Target, a BrnT family toxin from Bacteria: MNLIYNGFEWDKGNTDKSFLKHGVSCEEAEQIFGLDPFIFEDSKHSTLQEKRFIALGETISAKLLFIAFTLRKNLLRIISARPMSQKERTWHENQRKKESF
Starting binder, an 83-residue minibinder: MMSAADRRLQEELIAELERAIAEARNSQERNIYEQLLIIAQQGLSGEHLARGRAFLREYRRTRSPEAKRELGRFVRIMRRRLQ

Backbone model:
């Protein structure tokens, strides 16, 4: 899925949330979106007013993250960012294991 | 051992990346360009140097989501191989 956005939306409601809860900084969370993450719509949490998405990807330091986010106008708003679970890491590596150039 | 042609391609890519970094529109662009710069400086085959330059040029030309994904994918894969 190709995302179209012109930056990230940060405010007091989400800036420190993932760091305090999971040790994932805003900078780390932003990184995965430039490194070809897997992206899914989260139909369970989507509403008619606001679709929610999940990204599975890695940071510059190869830290594996699960990120819940939404798109507001042309900005990406991270709702939460955490390390992947073991099941998520296994799935992610299976999708990546045949990549080459 | 790097051929003269490969060294020239490496130097050209490094110069292009330094300009791209200076002109980056946001932190995400800057981060990806900086990562490709590090990878190119650590050494890539001539084939990978040529591909990296092509992905960089296509992204800078179009700014399309597809070109962004391909550049990011290349950086991710190359970084993993050099670690």
């Amino acid at each position: 899925m190709n995302l179209i956005y012109n930056g990230f939306e940060w405010d007091k409601g989400n800036t420190d949330k993932s760091f305090l809860k999971h040790g994932v900084s805003c900078e780390e969370a932003e990184q995965i979106f430039g490194l070809d993450p897997f992206i899914f719509e989260d139909s369970k949490h989507s509403t008619l007013q606001e679709k929610r998405f999940i990204a599975l990807g890695e940071t510059i330091s190869a830290k594996l993250l699960f990120i819940a986010f939404t798109l507001r106008k042309n900005l990406l708003r991270i709702i939460s960012a955490r390390p992947m679970s073991q099941k998520e890491r296994t799935w992610h590596e299976n999708q990546r294991k045949k990549e080459s150039f | 051992m790097m051929s003269a042609a490969d060294r020239r391609l490496q130097e050209e890519l490094i110069a292009e990346l330094e300009r791209a970094i200076a002109e980056a529109r946001n932190s995400q662009e800057r981060n990806i360009y900086e990562q490709l710069l590090i990878i190119a400086q650590q050494g890539l085959s001539g084939e990978h140097l040529a591909r990296g330059r092509a992905f960089l040029r296509e992204y800078r030309r179009t700014r399309s989501p597809e070109a962004k994904r391909e550049l990011g994918r290349f950086v991710r894969i190359m970084r993993r191989r050099l670690q």

BrnT proteins are the toxin halves of bacterial toxin-antitoxin pairs. The site on this one combines an N-terminal loop (Asn2 to Phe8), a helix end and the turn after it (Glu30 to Asp36), strand residues Glu58 and Ala62 with the loop residues Ile60 and Ser61 between them, and a C-terminal stretch (Arg96 to Phe101). It offers acids (Glu30, Asp36, Glu58, Glu99) beside greasy surfaces (Leu35, Ile60, Phe101).

The starting binder meets it mostly with helix 4, helped by helices 2 and 3. Every structure and every binding effect described here is computed; none has been measured.

Each edit is tried on the working design, meaning the best design so far, and is carried forward only if it is predicted to improve on it.

**Round 1: Gly72Ser**

Q: Binder residue 72 lies in the middle of helix 4, facing the target's Gly34-Asp36 turn. What happens when this glycine becomes serine?

A: Gly72Ser is predicted to be strongly harmful, so the glycine stays. Gly72 comes only lightly near target Gly34, Leu35 and Asp36, while Ser72 rests against Leu35. Elsewhere, binder Arg73 loses its salt bridge with Glu99, and Ile32 its contact with Leu35. A likely reason is crowding: glycine has no side chain, and even a small one may be too much here.

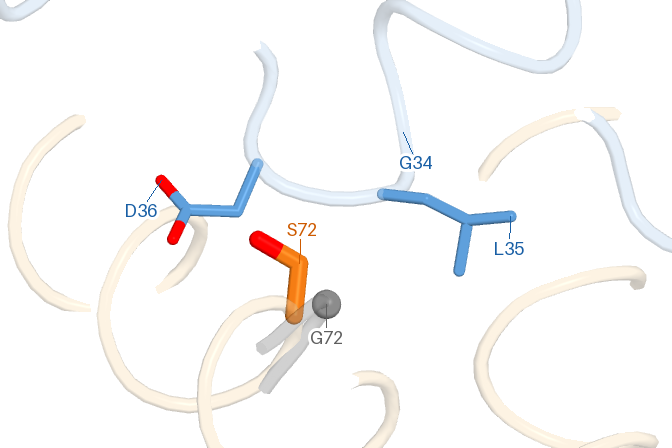
Gly72Ser in close-up, with the old side chain gray, the new one orange and target residues Gly34, Leu35 and Asp36 blue. Throughout, dashed lines are the polar contacts of just the one model drawn; the description keeps to bonds found in a majority of the models.

**Round 2: Ile39Ala**

Q: Residue 39 is near the end of helix 2. What does trimming isoleucine to alanine do?

A: Ile39Ala is computed to be about as favorable as the working design, which stays unchanged. Neither side chain has a lasting contact with the target, which probably explains the small effect. Two salt bridges, Arg73 to Glu99 and Arg80 to Glu93, are missing from the new model, yet the prediction hardly moves.

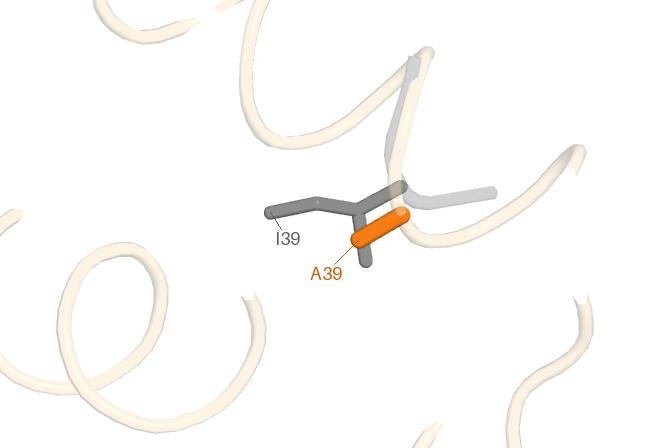
Ile39Ala in close-up, with no target residue near enough to be drawn.

**Round 3: Ile77Leu**

Q: Residue 77 sits on helix 4 by the target's C-terminal stretch. Can leucine, equally large and equally greasy, replace isoleucine?

A: Ile77Leu is expected to be a weaker binder and is not kept. Ile77 touches target Glu99 and Phe101; Leu77 keeps Glu99 but loses Phe101. Binder Arg51 also leaves Phe101, and Ile32 leaves Leu35. Since size and polarity match, the difference in branching may be what costs the Phe101 contact.

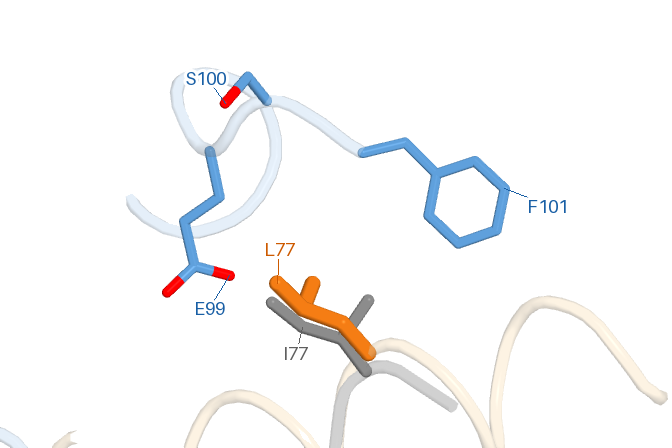
Ile77Leu in close-up, with target residues Glu99, Ser100 and Phe101.

**Round 4: Phe55Asp**

Q: Residue 55, on helix 3, faces target Phe101. What if this aromatic residue becomes a small acid?

A: Phe55Asp is predicted to be harmless, neither better nor worse than the working design, which is retained. Phe55 lies against Phe101, and Asp55 has no lasting contact. Binder Glu66 gains a hydrogen bond to Asn2. The Phe55 contact therefore seems to contribute little, perhaps because other binder residues also cover Phe101.

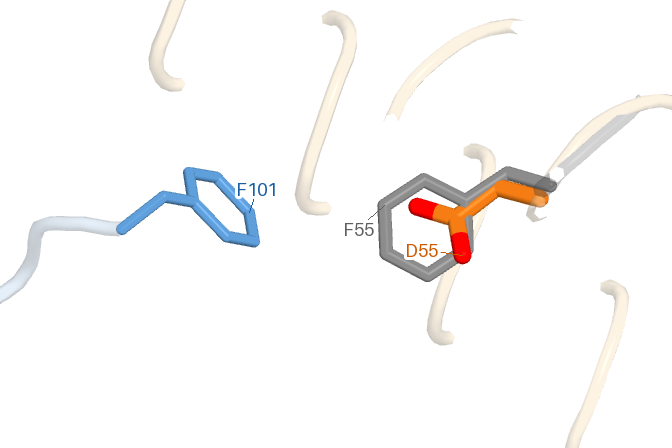
Phe55Asp in close-up, with target residue Phe101.

**Round 5: Arg73Tyr**

Q: Residue 73 is on helix 4, close to target Asp36, Glu99 and Phe101. Can tyrosine stand in for arginine?

A: Arg73Tyr is predicted to bind far more weakly, and Arg73 remains. The arginine touches Asp36 and Phe101 and forms a salt bridge with Glu99. The model cannot place Tyr73 with confidence, so its own contacts are unknown. One plausible cost is charge: tyrosine has no positive charge to offer the two acids.

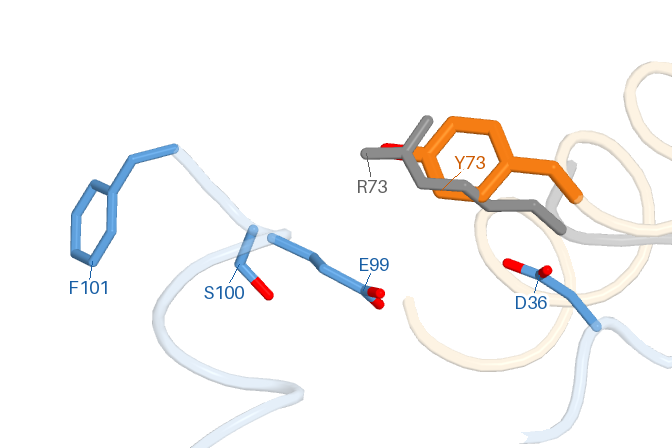
Arg73Tyr in close-up, with target residues Asp36, Glu99, Ser100 and Phe101.

**Round 6: Ser27Thr + Ile77Arg**

Q: Ser27 begins helix 2, near the target's Glu30; Ile77 is the helix 4 position from round 3. What do a slightly larger residue at 27 and a charged one at 77 do together?

A: With Ser27Thr + Ile77Arg the modelled interface deteriorates badly, and neither edit is kept. Thr27 moves from the edge of Glu30 to rest against Phe8. Arg77 gains a salt bridge with Glu99 and a hydrogen bond to the backbone of Ser100, but gives up Phe101. Binder Gln28 loses Glu30 and Gly34. The new polar bonds evidently do not compensate, though the pair cannot show which edit does the damage.

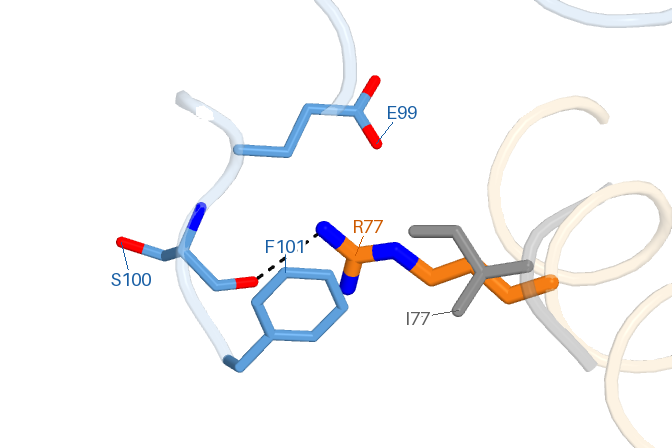
The Ile77Arg part of the double edit in close-up, with target residues Glu99, Ser100 and Phe101.

**Round 7: Phe55Tyr**

Q: Back at position 55 on helix 3, what does a tyrosine do in place of phenylalanine?

A: Phe55Tyr is computed to be neither more nor less favorable, and the working design stands. Tyr55 still lies against target Phe101, as expected of a similar aromatic ring. The Arg73 to Glu99 salt bridge is absent from this model, without a visible penalty.

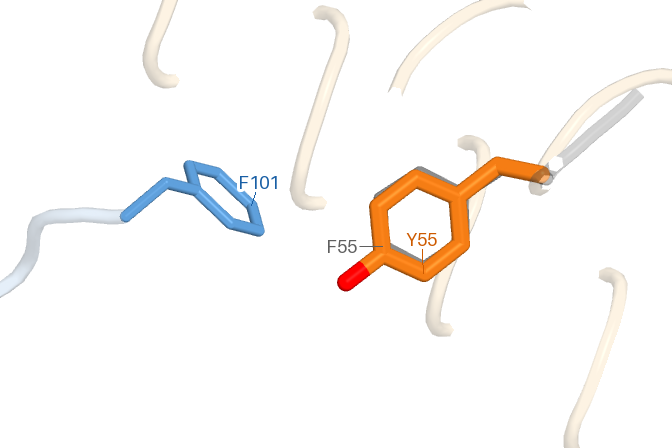
Phe55Tyr in close-up, with target residue Phe101.

**Round 8: Lys68Arg**

Q: Residue 68, on helix 4, faces the target's N-terminal loop. Does it matter which positively charged residue sits there?

A: Lys68Arg is predicted to be helpful, and it becomes part of the working design. Lys68 hydrogen-bonds to target Tyr5; Arg68 instead bonds to the backbone of Leu3 and lies against Tyr5. Binder Arg69 gains a salt bridge with Asp36, while Arg73 loses its own with Glu99. Arginine's larger, flatter charged group may suit this loop better than lysine's.

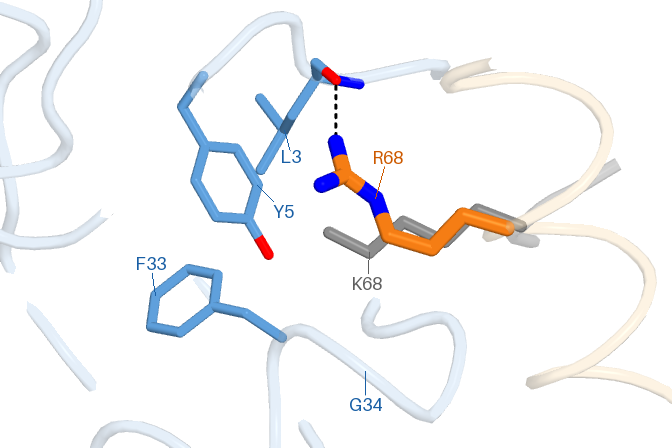
Lys68Arg in close-up, with target residues Leu3, Tyr5, Phe33 and Gly34.

**Round 9: Asn26Ile**

Q: Residue 26 is in the loop before helix 2, not far from target Asn6. What does a greasy side chain do there?

A: Asn26Ile is expected to be a weaker binder, so Asn26 stays. The asparagine has no lasting contact in the working design, and Ile26 only grazes Asn6. Ser27 gains a hydrogen bond to Glu30, but Gln28 loses Gly34 and Ile32 loses Leu35. Isoleucine cannot hydrogen-bond through its side chain, which may make it a poor neighbor for polar Asn6.

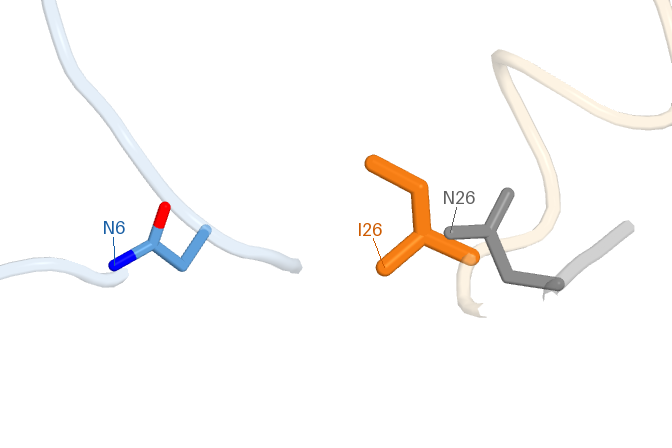
Asn26Ile in close-up, with target residue Asn6.

**Round 10: Arg73Lys + Phe74Val**

Q: These neighbors on helix 4 both lie near the target's C-terminal stretch. What if the charge at 73 is kept and the side chain at 74 is made smaller?

A: Arg73Lys + Phe74Val is computed to be far less favorable, and both edits are dropped. Arg73 touches Asp36 and Phe101 in the working design; Lys73 makes only slight contact with Asp36, Glu99 and Ser100. Val74 still meets Phe101, as Phe74 does. Binder Phe55 loses Phe101, and Arg69 its salt bridge with Asp36. Positive charge alone evidently does not rescue the pair, but the two edits cannot be told apart.

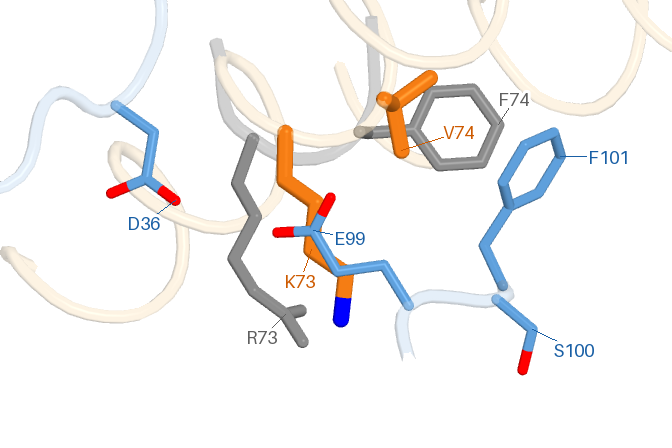
Arg73Lys + Phe74Val in close-up, with target residues Asp36, Glu99, Ser100 and Phe101.

**Round 11: Arg80His**

Q: Residue 80 is near the end of helix 4, beside target Glu58 and Glu93. Is arginine needed?

A: Arg80His is predicted to be harmless, with no real change, and the working design keeps Arg80. The arginine forms salt bridges with Glu58 and Glu93 and touches Arg96. His80 keeps a hydrogen bond to Glu58 and loses the others. Holding on to Glu58 through a polar side chain may be enough.

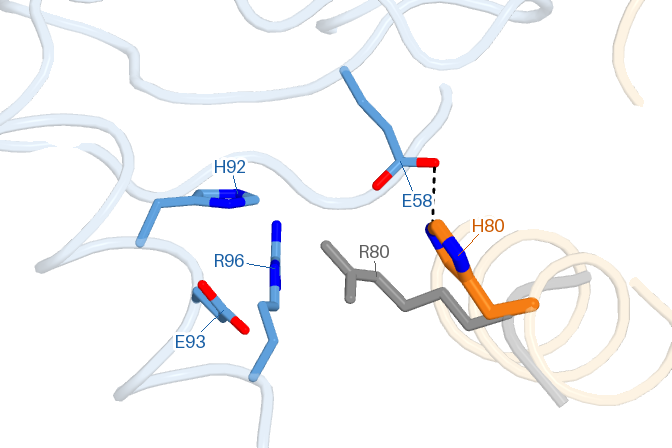
Arg80His in close-up, with target residues Glu58, His92, Glu93 and Arg96.

**Round 12: Arg76Trp**

Q: Residue 76, on helix 4, sits among target Leu35, Asp36, Glu58, Arg96 and Glu99. What does a large aromatic residue do there?

A: Arg76Trp is predicted to be severely harmful and is rejected. Arg76 hydrogen-bonds to the backbone of Leu35, forms salt bridges with Asp36 and Glu99, and touches Glu58, despite lying near the like-charged Arg96. Trp76 has no reliable modelled position. Tryptophan carries no charge, so it cannot replace the salt bridges, a likely part of the loss.

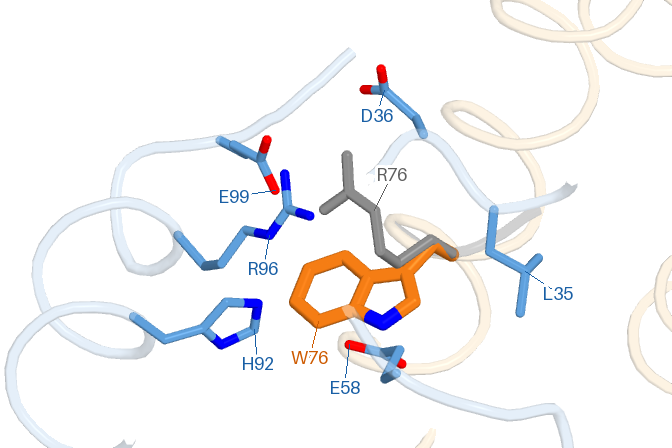
Arg76Trp laid onto the earlier design's pose, with target residues Leu35, Asp36, Glu58, His92, Arg96 and Glu99.

**Round 13: Gly72Ser**

Q: The edit from round 1 returns, now on the design carrying Lys68Arg. Does the new background change the answer?

A: Gly72Ser is again expected to be a much weaker binder, and Gly72 stays. Ser72 now rests against target Asp36 rather than Leu35. On helix 2, Gln28 loses Gly34, Asn31 loses Ile60 and Ile32 loses Leu35. Crowding remains the simplest inference, since the added side chain does gain a contact of its own.

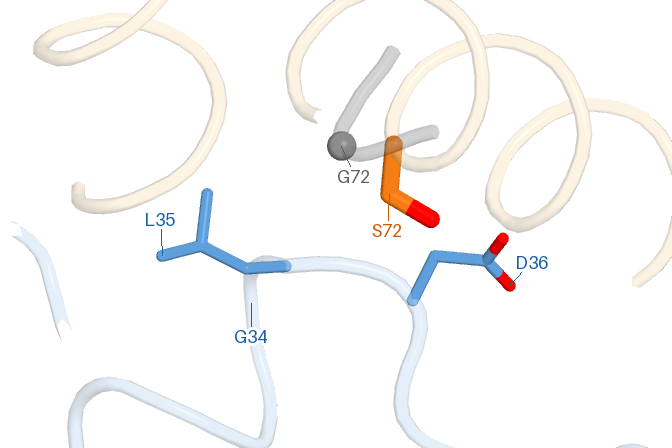
Gly72Ser on the Lys68Arg design in close-up, with target residues Gly34, Leu35 and Asp36.

**Round 14: Gln35Tyr**

Q: Residue 35 is midway along helix 2, near target Ile60. What does tyrosine do in place of glutamine?

A: With Gln35Tyr the modelled interface improves, and the edit joins Lys68Arg in the working design. Gln35 touches Ile60, whereas Tyr35 lies against Gln31 and Leu35 of the target. Nearby, Ile38 picks up Ile60 and Asn26 meets Asn6, while Gln28 trades its bond to Tyr5's side chain for one to its backbone. The larger aromatic side chain probably covers more of this partly greasy surface.

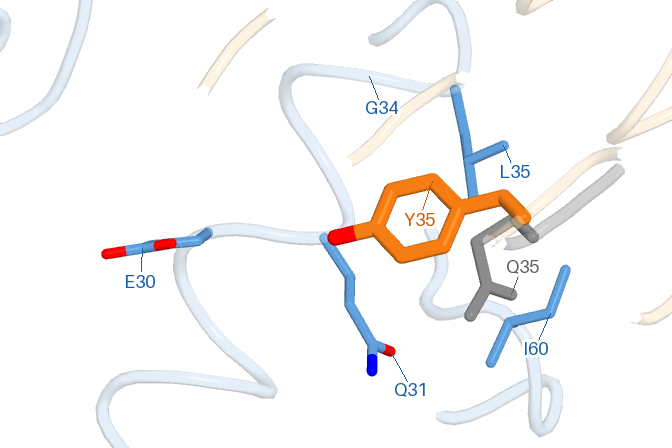
Gln35Tyr, with the old binder laid onto the new pose, and target residues Glu30, Gln31, Gly34, Leu35 and Ile60.

**Round 15: Ile39Ala + Arg79Leu**

Q: Ile39Ala returns from round 2, joined by Arg79Leu near the end of helix 4, beside Glu58 and Ile60. What does the pair do?

A: Ile39Ala + Arg79Leu is predicted to bind more tightly, and both edits are carried forward. Ala39 gives up a contact with target Ile60. Arg79 has a salt bridge with Glu58 and touches Ile60 and Ala62; Leu79 keeps only Ile60. Tyr35 now reaches Gly34 and Ile60, and Gln28 gains a backbone-to-backbone hydrogen bond with Asn6. Greasy leucine may suit Ile60 better than a charged residue does. Ile39Ala alone changed little in an earlier background, which hints at Arg79Leu but does not prove its role.

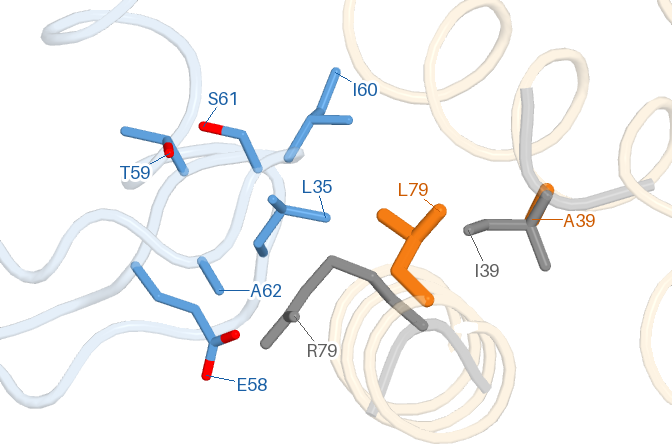
Ile39Ala + Arg79Leu in close-up, with target residues Leu35, Glu58, Thr59, Ile60, Ser61 and Ala62.

**Round 16: Arg73Tyr**

Q: Tyrosine is tried at position 73 once more, on a design that now has four edits. How does it fare?

A: Arg73Tyr is computed to be highly unfavorable, and Arg73 is kept. Here Tyr73 can be placed: it touches target Asp36, Glu99 and Phe101 and hydrogen-bonds to the backbone of Ser100. What it lacks is the salt bridge with Glu99, consistent with a need for charge. Gln28 also loses its contacts with Asn6.

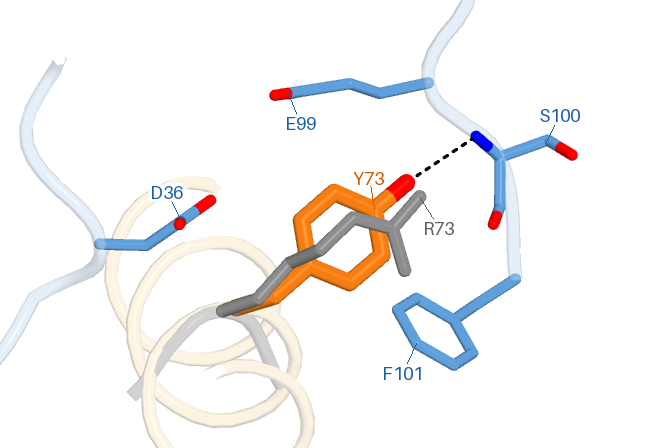
Arg73Tyr on the four-edit design in close-up, with target residues Asp36, Glu99, Ser100 and Phe101.

**Round 17: Gly72His**

Q: What does a much larger side chain, histidine, do at position 72?

A: Gly72His is predicted to be markedly harmful, and the working design stands. His72 lies against target Gly34 and Asp36. Gln28 exchanges its contacts with Asn6 for hydrogen bonds to the backbones of Leu3 and Tyr5, and Asn31 loses its bond to Glu30. As with serine, added bulk is the likely problem.

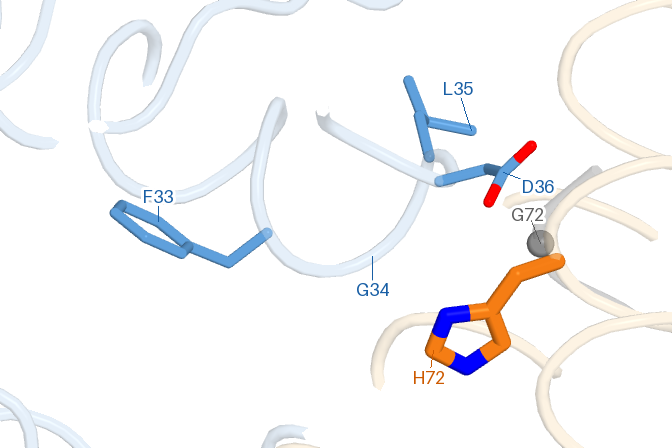
Gly72His in close-up, with target residues Phe33, Gly34, Leu35 and Asp36.

**The best design**

The best design carries Lys68Arg, Gln35Tyr, Ile39Ala and Arg79Leu, and is predicted to bind far more tightly than the starting binder.

Best design: MMSAADRRLQEELIAELERAIAEARNSQERNIYEYLLIAAQQGLSGEHLARGRAFLREYRRTRSPEARRELGRFVRIMLRRLQ

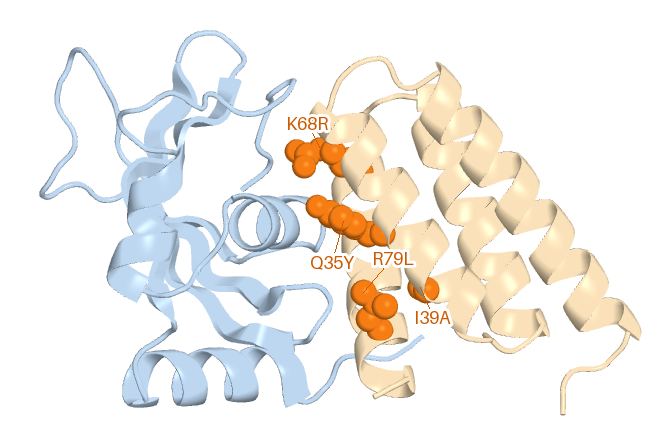
The whole complex, target pale blue and binder pale orange, with the side chains that differ from the start shown as orange spheres.

**What this target wants from a binder**

The predictions favor a helix 4 that carries most of the interface. Position 72 should stay glycine, since serine, tried twice, and histidine are both strongly disfavored where the helix passes the Gly34-Asp36 turn. Arginine is favored at 73 and 76, among Asp36, Glu99 and their neighbors. Tyrosine fails at 73 in two backgrounds and tryptophan fails at 76; lysine at 73 was tested only alongside Phe74Val, so its own effect is open. No single salt bridge should be overvalued, though: the one from Arg73 to Glu99 disappears from several models that are predicted to be no worse.

Position 77 calls for isoleucine, against Glu99 and Phe101. Leucine is disfavored, and arginine fares badly in a pair. Facing the N-terminal loop, arginine is preferred to lysine at 68, and asparagine to isoleucine at 26.

Around Leu35 and Ile60, the predictions favor a large aromatic at 35 and probably a greasy leucine at 79, although that leucine was tested only together with Ile39Ala. Positions 39, 55 and 80 look tolerant of the single edits tried, leaving room to adjust other properties. The things to avoid are bulk at 72, loss of charge at 73 or 76, and trading the Phe101 contact at 77 for new polar bonds.